Student: The target is an antibiotic biosynthesis monooxygenase from an unclassified Microbacterium, and the binder is a nanobody, numbered straight along its chain.
Target sequence: MTPLSLTVGATVIWVQLRVRPAEEARFRAAAATLAERSLAEEVGCLQYDVVSLDEASCRYSIYEVYADEAALAAHRAAPHYAEWEAMAPSFFEEGGASIRIGVRMVPPSV
Starting nanobody, our first template: EVQLVESGGGVVQPGGSLRLSCVASRILSDNNILAWYRQTPGNQRDWLATIFSSGSTYYADSVKGRFTVSRDNAKNTVYLQMNSLRPEDTALYYCRDEMSIYWGQGTLVTVSS

Folding the sequences together gives this model.
Amino acid sequence: MTPLSLTVGATVIWVQLRVRPAEEARFRAAAATLAERSLAEEVGCLQYDVVSLDEASCRYSIYEVYADEAALAAHRAAPHYAEWEAMAPSFFEEGGASIRIGVRMVPPSV
Amino acid sequence: EVQLVESGGGVVQPGGSLRLSCVASRILSDNNILAWYRQTPGNQRDWLATIFSSGSTYYADSVKGRFTVSRDNAKNTVYLQMNSLRPEDTALYYCRDEMSIYWGQGTLVTVSS
């Protein structure tokens, strides 16, 4: 049986973030919680990476993979997403959040 | 910058129907994902429904069968048709482009006698 993490056609969310320096500690804690609970509690959340792009400039990326559109909708329905959403506007510089969606064409190798 | 404006809220009796609208200030891309949420005082926003550009729709269990999301891309508008309304549907309703972190002012729905 092919693991869901290797599925071609999975829905991908790619986020670029400029975090306000004064909020960085809160952001890192909140993002870690969101990632952990998404992977633990959502069967359709296949990958959730929070990446520091530049330590000095507080720039981050988040890479999210969901089995399909239904799994992405389930993510947005989750209590841990609602908790994150309530805090998220305070973390970022104005215009400092960019979100992209795509479809995974090449799954990771086993 | 995309601004989304919710409208169509009001007071309705239990069992009634109401149609909400969400109009974008700029042309939405073919890939926009649009969703409806609602919020009661003291609580976080609850997801209700999502419509993808493909036309695929998904619903929270609490509203499935009663609410229908639709979109009219020519008008840059998303609709939420709410039927069989109950007092627990009383809330401030928001729509959002899922590729955005920003919220509008919402539109208030009150379900009471």
Everything said here about structure or binding comes from computation, not from measurement. The first variant carries the mutation F52Y, in CDR2. What does adding a hydroxyl to that ring do?

Tutor: Predicted binding is weaker, so the template stays as it is. The binder's F52 packs against E69 and L72 of the target; Y52 keeps E69 but loses L72. A likely reason is that the polar hydroxyl suits greasy L72 poorly. Farther away, the binder's R45 and W103 also lose contacts with target E85, which the mutation itself doesn't obviously explain.

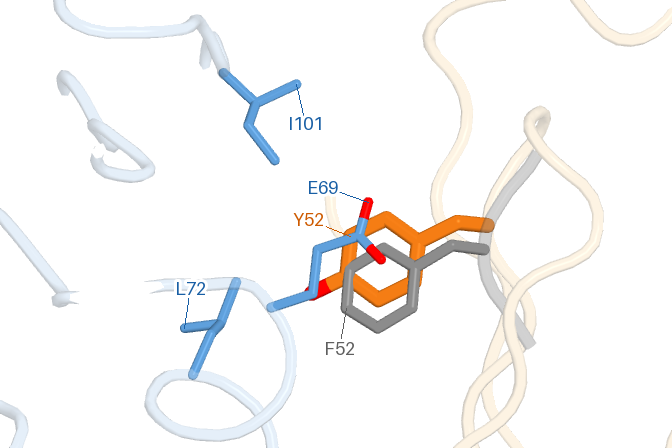
Close-up of F52Y, with the old side chain in gray, the new one in orange and target residues E69, L72 and I101 in blue. The close-ups each come from a single predicted structure, whose polar contacts are dashed; the text goes by what most predictions agree on, which may be fewer bonds.

Student: What if position 52 gives up its ring altogether, as in F52M?

Tutor: This variant is far inferior by the score, and the template is unchanged. F52 lies against target E69 and L72, but with methionine the model finds no placement it can trust, so there are no new contacts to interpret. Methionine is nonpolar too, so the loss of the flat aromatic ring may be what matters.

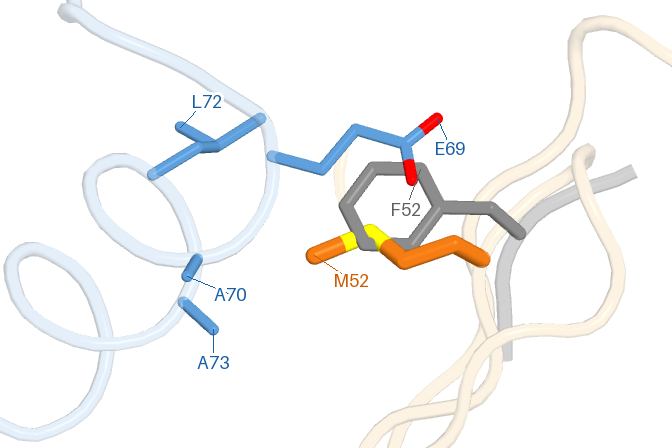
Close-up of F52M, with target residues E69, L72, A70 and A73.

Student: Next door is S53, also in CDR2. How does S53G compare with the template?

Tutor: The predicted effect is positive, and S53G becomes part of the template. The contacts don't say why: neither the serine nor the glycine has a steady partner on the target. Glycine gives a loop more freedom, which might help its neighbors settle, but that is only a guess.

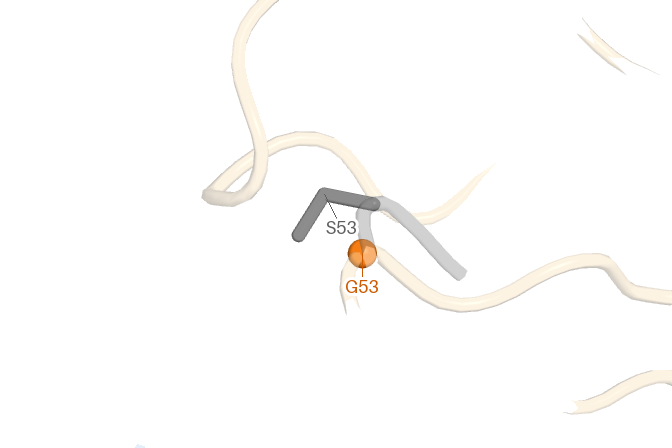
Close-up of S53G in CDR2, where no target residue is near enough to be drawn.

Student: With G53 in place, consider S100P in CDR3. Does a stiffer residue suit that loop?

Tutor: It is expected to hurt, and badly, so the template keeps S100. The serine only brushes target I99, and the proline only brushes I99 and A97, so little changes at the site itself. Elsewhere, the binder's E98 no longer packs on target R76, and its W103 loses a hydrogen bond to E85. Proline restricts the backbone, which may disturb the rest of the loop.

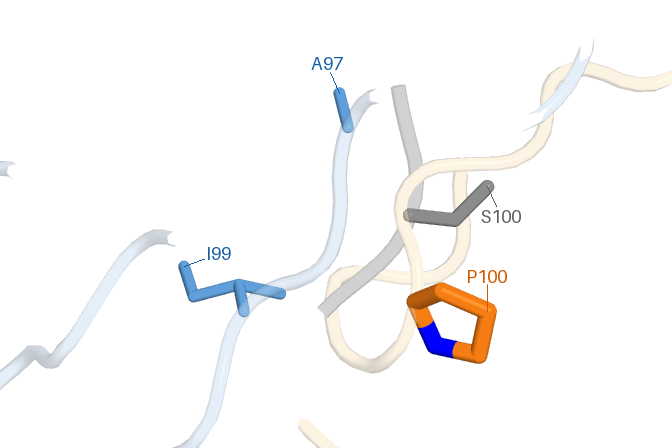
Close-up of S100P, with target residues A97 and I99.

Student: Y102 is near the end of CDR3. What happens with Y102N, which swaps a large aromatic side chain for a small polar one?

Tutor: Hardly anything: predicted affinity is about level with the template's, and the mutation isn't carried forward. Y102 has only a marginal contact with target G95, and N102 has no steady one. The binder's E98 stops packing on R76 here as well, yet the score holds, so that loss alone probably isn't what sinks S100P.

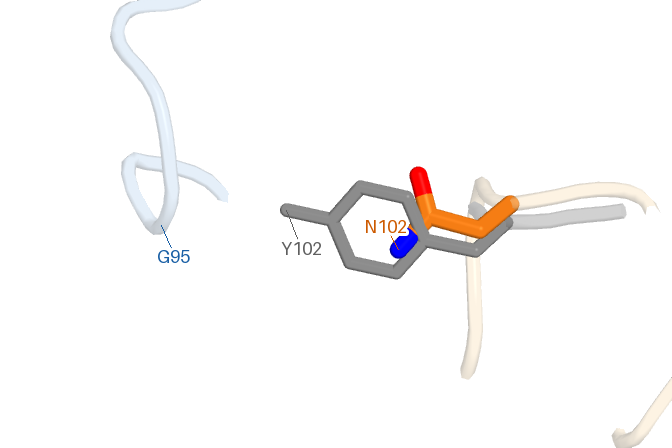
Close-up of Y102N, with target residue G95.

Student: Then let's look at E98 itself, in CDR3. Could a bulky aromatic take its place, as in E98W?

Tutor: E98W is expected to reduce affinity sharply, and the template keeps its glutamate. E98 packs on target R76 and forms a salt bridge with it. Tryptophan has no charge to offer that arginine, which may be the problem. The model doesn't place the variant reliably, so any new contacts can't be read.

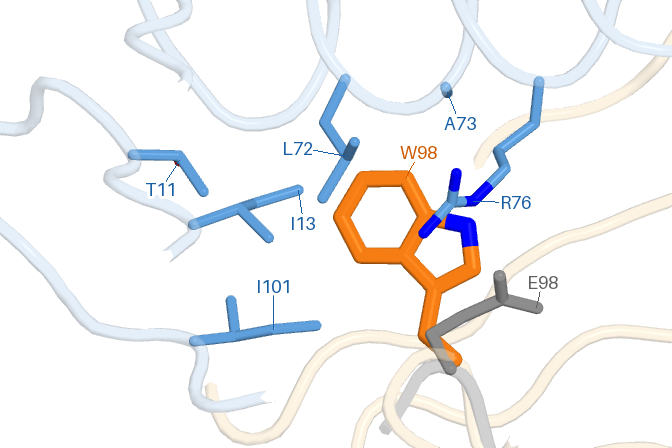
Close-up of E98W, laid onto the earlier design's pose, with target residues T11, I13, L72, A73, R76 and I101.

Student: The template has changed since we looked at F52M. Does G53 alter the answer for that mutation?

Tutor: No, predicted binding is again much weaker, and F52 stays. This time the model shows M52 resting on target E69, without the L72 contact that F52 makes. The binder's W47 also loses its packing on A73 and R76, and S56 loses its hydrogen bond to E69. The result again fits a need for an aromatic ring at position 52.

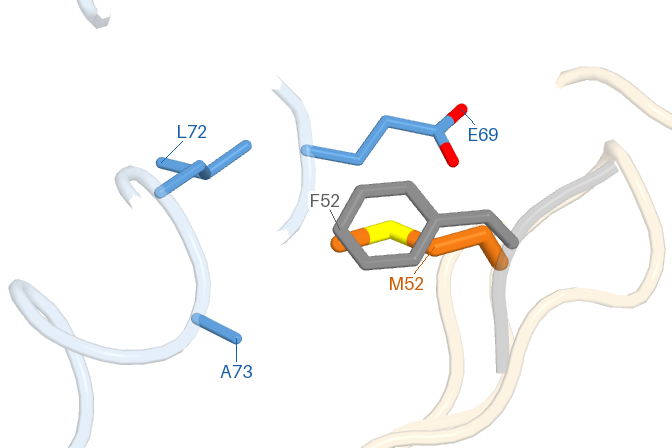
Close-up of F52M on the template carrying G53, with target residues E69, L72 and A73.

Student: I33 is in CDR1. I33L keeps the size and the greasiness and changes only the branching. Is that enough to matter?

Tutor: It is, since the variant is inferior by the score and the template keeps I33. The isoleucine packs on target I101, whereas L33 makes only glancing contact with I101 and L72. As the two side chains are equally nonpolar, shape is the likelier explanation.

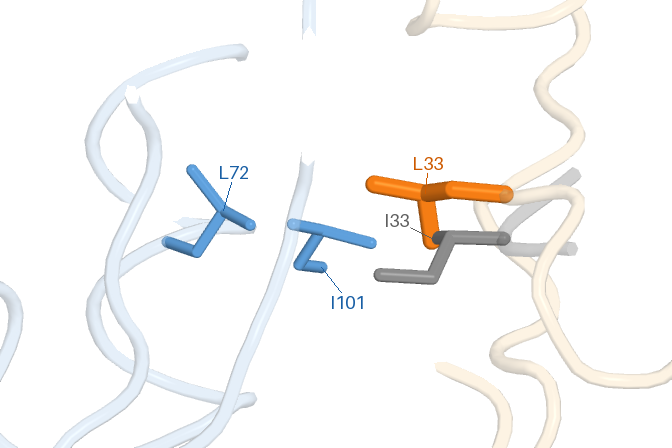
Close-up of I33L, with target residues L72 and I101.

Student: Back in CDR2, S56 forms a hydrogen bond to target E69. What does S56P do?

Tutor: The predicted effect is strongly negative, and the serine remains in the template. P56 merely grazes E69, and the hydrogen bond is gone. Proline's side chain has no polar group to replace it, and its rigid ring may also strain the loop.

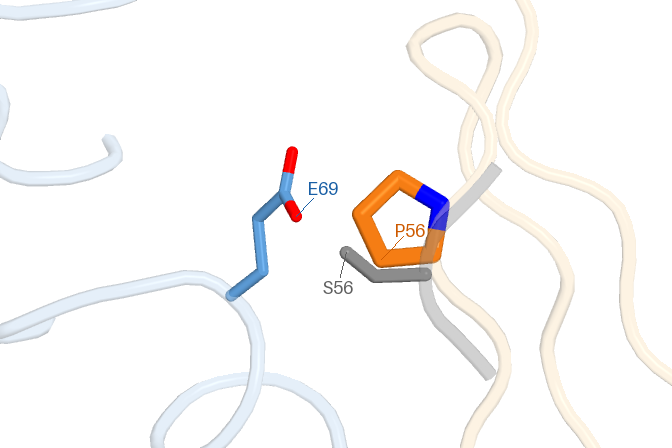
Close-up of S56P, with target residue E69.

Student: The binder has its own I101, in CDR3, not to be confused with I101 of the target. What about I101S there?

Tutor: Predicted binding is far weaker, so the binder's I101 stays. In the template it packs on F92 and A97 of the target, a nonpolar pair. Serine is small and polar, and probably can't fill that greasy spot. The model has no trustworthy placement for this variant, so we can't say what S101 touches.

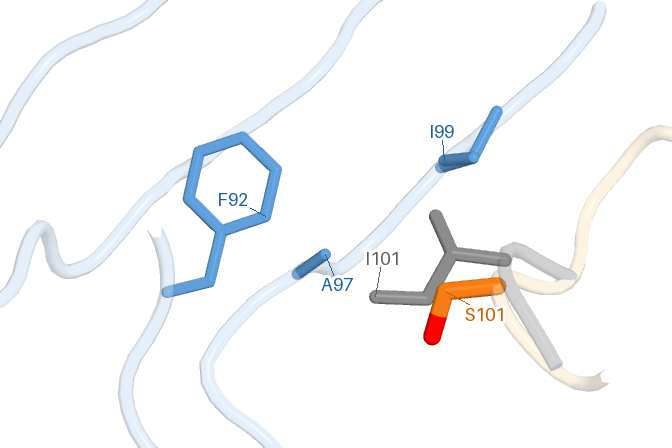
Close-up of the binder mutation I101S, with target residues F92, A97 and I99.

Student: R96, in CDR3, lies close to R76 of the target, and two positive charges should repel. R96K keeps the charge but changes the head group. Better or worse?

Tutor: Worse, according to the prediction, and the template holds on to R96. The arginine also makes a hydrogen bond to target Y81, which seems to offset the awkward charge. K96 remains near R76 but loses that bond, so it keeps the drawback without the visible benefit.

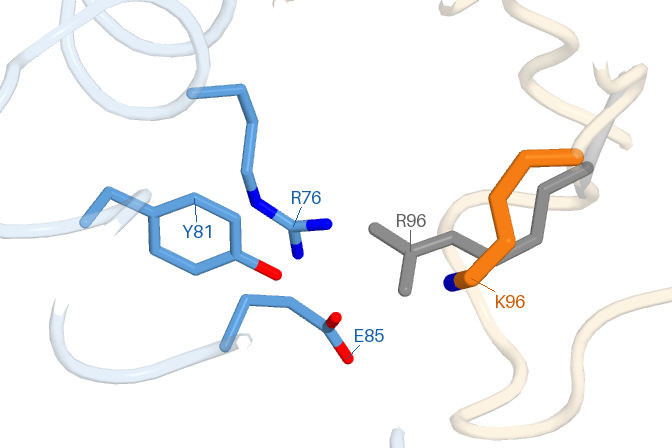
Close-up of R96K, with target residues R76, Y81 and E85.

Student: M99 in CDR3 packs on I99, R100 and I101 of the target. M99E puts a charge among them. How does it do?

Tutor: It is expected to enhance affinity, so E99 joins G53 in the template. E99 still packs on all three residues, and its side chain gains a hydrogen bond to the backbone of target I101. Its negative charge probably also suits the neighboring R100. The binder's E98 stops packing on R76, but its salt bridge remains.

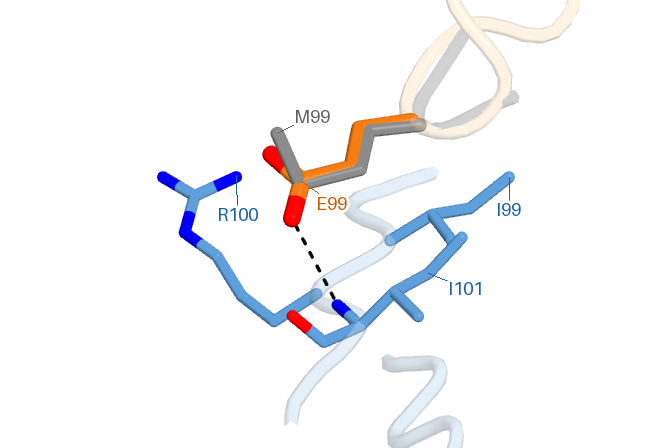
Close-up of M99E, with target residues I99, R100 and I101.

Student: With E99 now in the template, does E98 still matter? Take E98P.

Tutor: It does: the variant is far inferior by the score, and E98 stays. E98 holds a salt bridge with target R76 that proline, having no charge, can't make. The model is unsure where P98 goes, so its contacts are unknown. Tryptophan also failed here by a wide margin, which fits a need for negative charge.

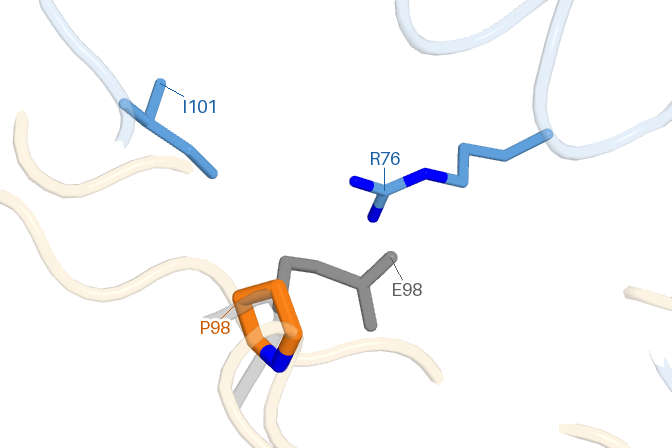
Close-up of E98P, with target residues R76 and I101.

Student: Position 52 has had tyrosine and methionine. What about F52W, a larger and mostly nonpolar aromatic?

Tutor: The score barely moves, and the template keeps F52. W52 holds on to E69 and L72 and adds packing on target I101. Around it, the binder's Y58 gains a hydrogen bond to E69, while S54 and S56 each lose theirs to the same residue. Gains and losses may simply cancel.

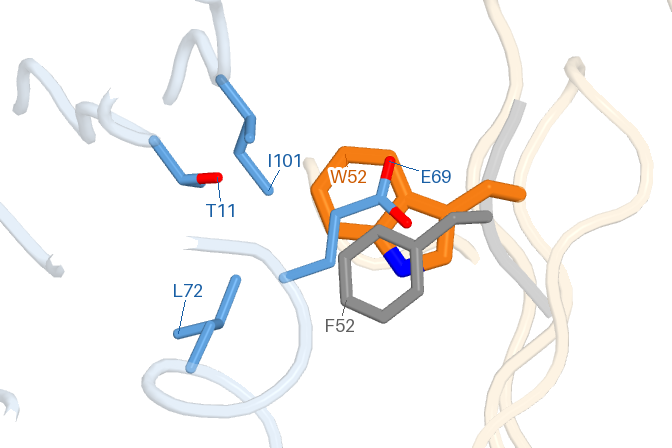
Close-up of F52W, with target residues T11, E69, L72 and I101.

Student: R96N would remove the positive charge near target R76. Does that relief pay off?

Tutor: No, it is expected to hurt a great deal, and R96 stays. N96 has no steady contact with the target, so the hydrogen bond to Y81 disappears, probably because asparagine is too short. The binder's E99 also loses its packing on R100 and I101 and its hydrogen bond to the I101 backbone. Removing the like charge evidently doesn't make up for all this.

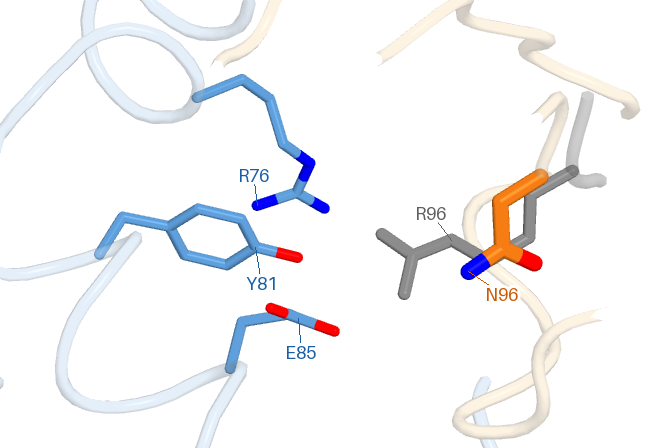
Close-up of R96N, with target residues R76, Y81 and E85.

Student: And R96Y, which is also uncharged but much larger?

Tutor: Predicted affinity falls steeply again, and the template is unchanged. R96 has its hydrogen bond to target Y81, but Y96 can't be placed with confidence, so its own contacts stay unknown. Size without arginine's charged, hydrogen-bonding end doesn't seem to be enough.

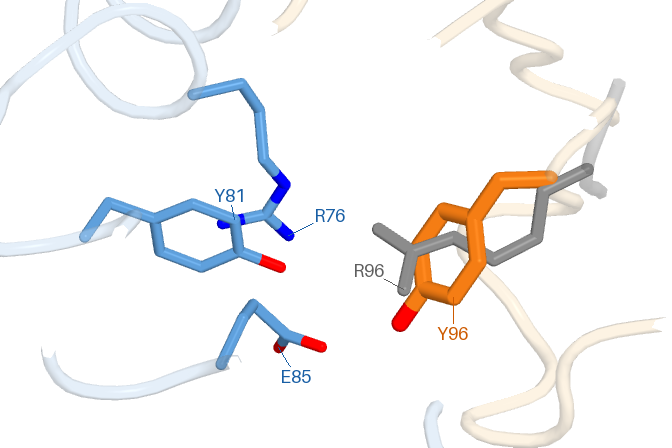
Close-up of R96Y, with target residues R76, Y81 and E85.

Student: E99 bonds to the backbone of target I101. E99N is still polar but shorter and neutral. Does it serve as well?

Tutor: Not quite: predicted binding is weaker, and E99 stays. N99 keeps the hydrogen bond to the I101 backbone and the packing on I101, but no longer packs on I99 or R100. So the hydrogen bond alone doesn't account for E99's advantage; its length and its charge near R100 probably contribute.

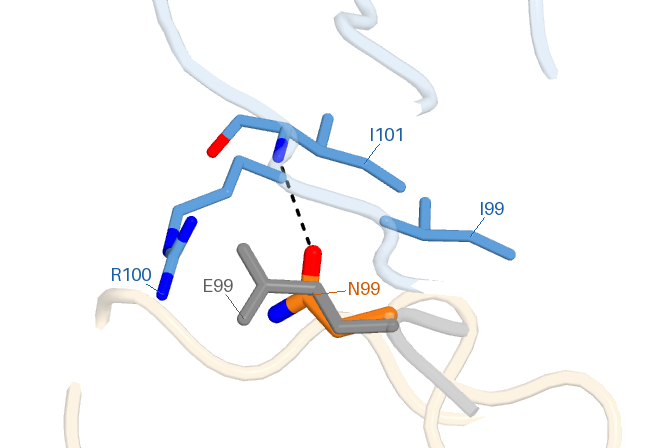
Close-up of E99N, with target residues I99, R100 and I101.

Student: Which design comes out on top?

Tutor: The template with S53G and M99E, which is predicted to bind far better than the starting nanobody, in a pose the model is confident about.
Final nanobody: EVQLVESGGGVVQPGGSLRLSCVASRILSDNNILAWYRQTPGNQRDWLATIFGSGSTYYADSVKGRFTVSRDNAKNTVYLQMNSLRPEDTALYYCRDEESIYWGQGTLVTVSS

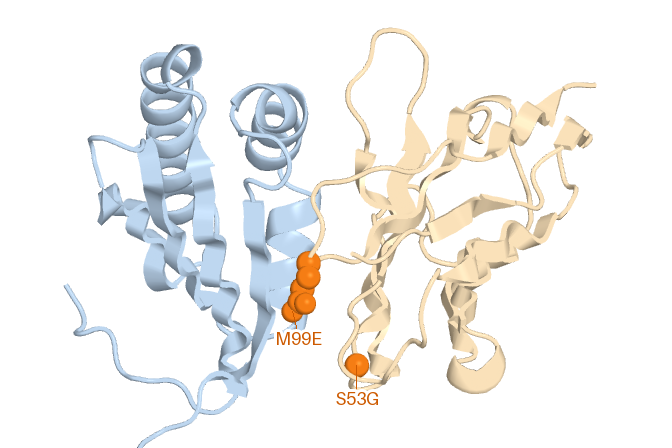
The whole final complex, with the target in pale blue, the binder in pale orange and the side chains that differ from the start as orange spheres.

Student: So what does this target want from a binder?

Tutor: The predictions favor a nonpolar aromatic at position 52, against target E69 and L72: phenylalanine and tryptophan score alike, tyrosine does worse and methionine much worse. Isoleucine is preferred at 33, facing target I101, and a greasy side chain at the binder's 101, near F92 and A97.

Charge matters in CDR3. Position 98 appears to need an acid to pair with target R76. Glutamate does best at 99, beside R100, ahead of methionine and asparagine. Arginine is favored at 96 for its bond to Y81, despite R76 nearby.

Glycine at 53 helps for reasons the contacts don't show, and 102 seems tolerant, at least of asparagine. Serine at 56 beats proline, though its bond to E69 may not be essential, since F52W loses it at little cost. W47 and Y58 also pack on the target's helices, but no variant tests them.

As for what to avoid, proline fares very badly at 56, 98 and 100, as does serine at the binder's 101.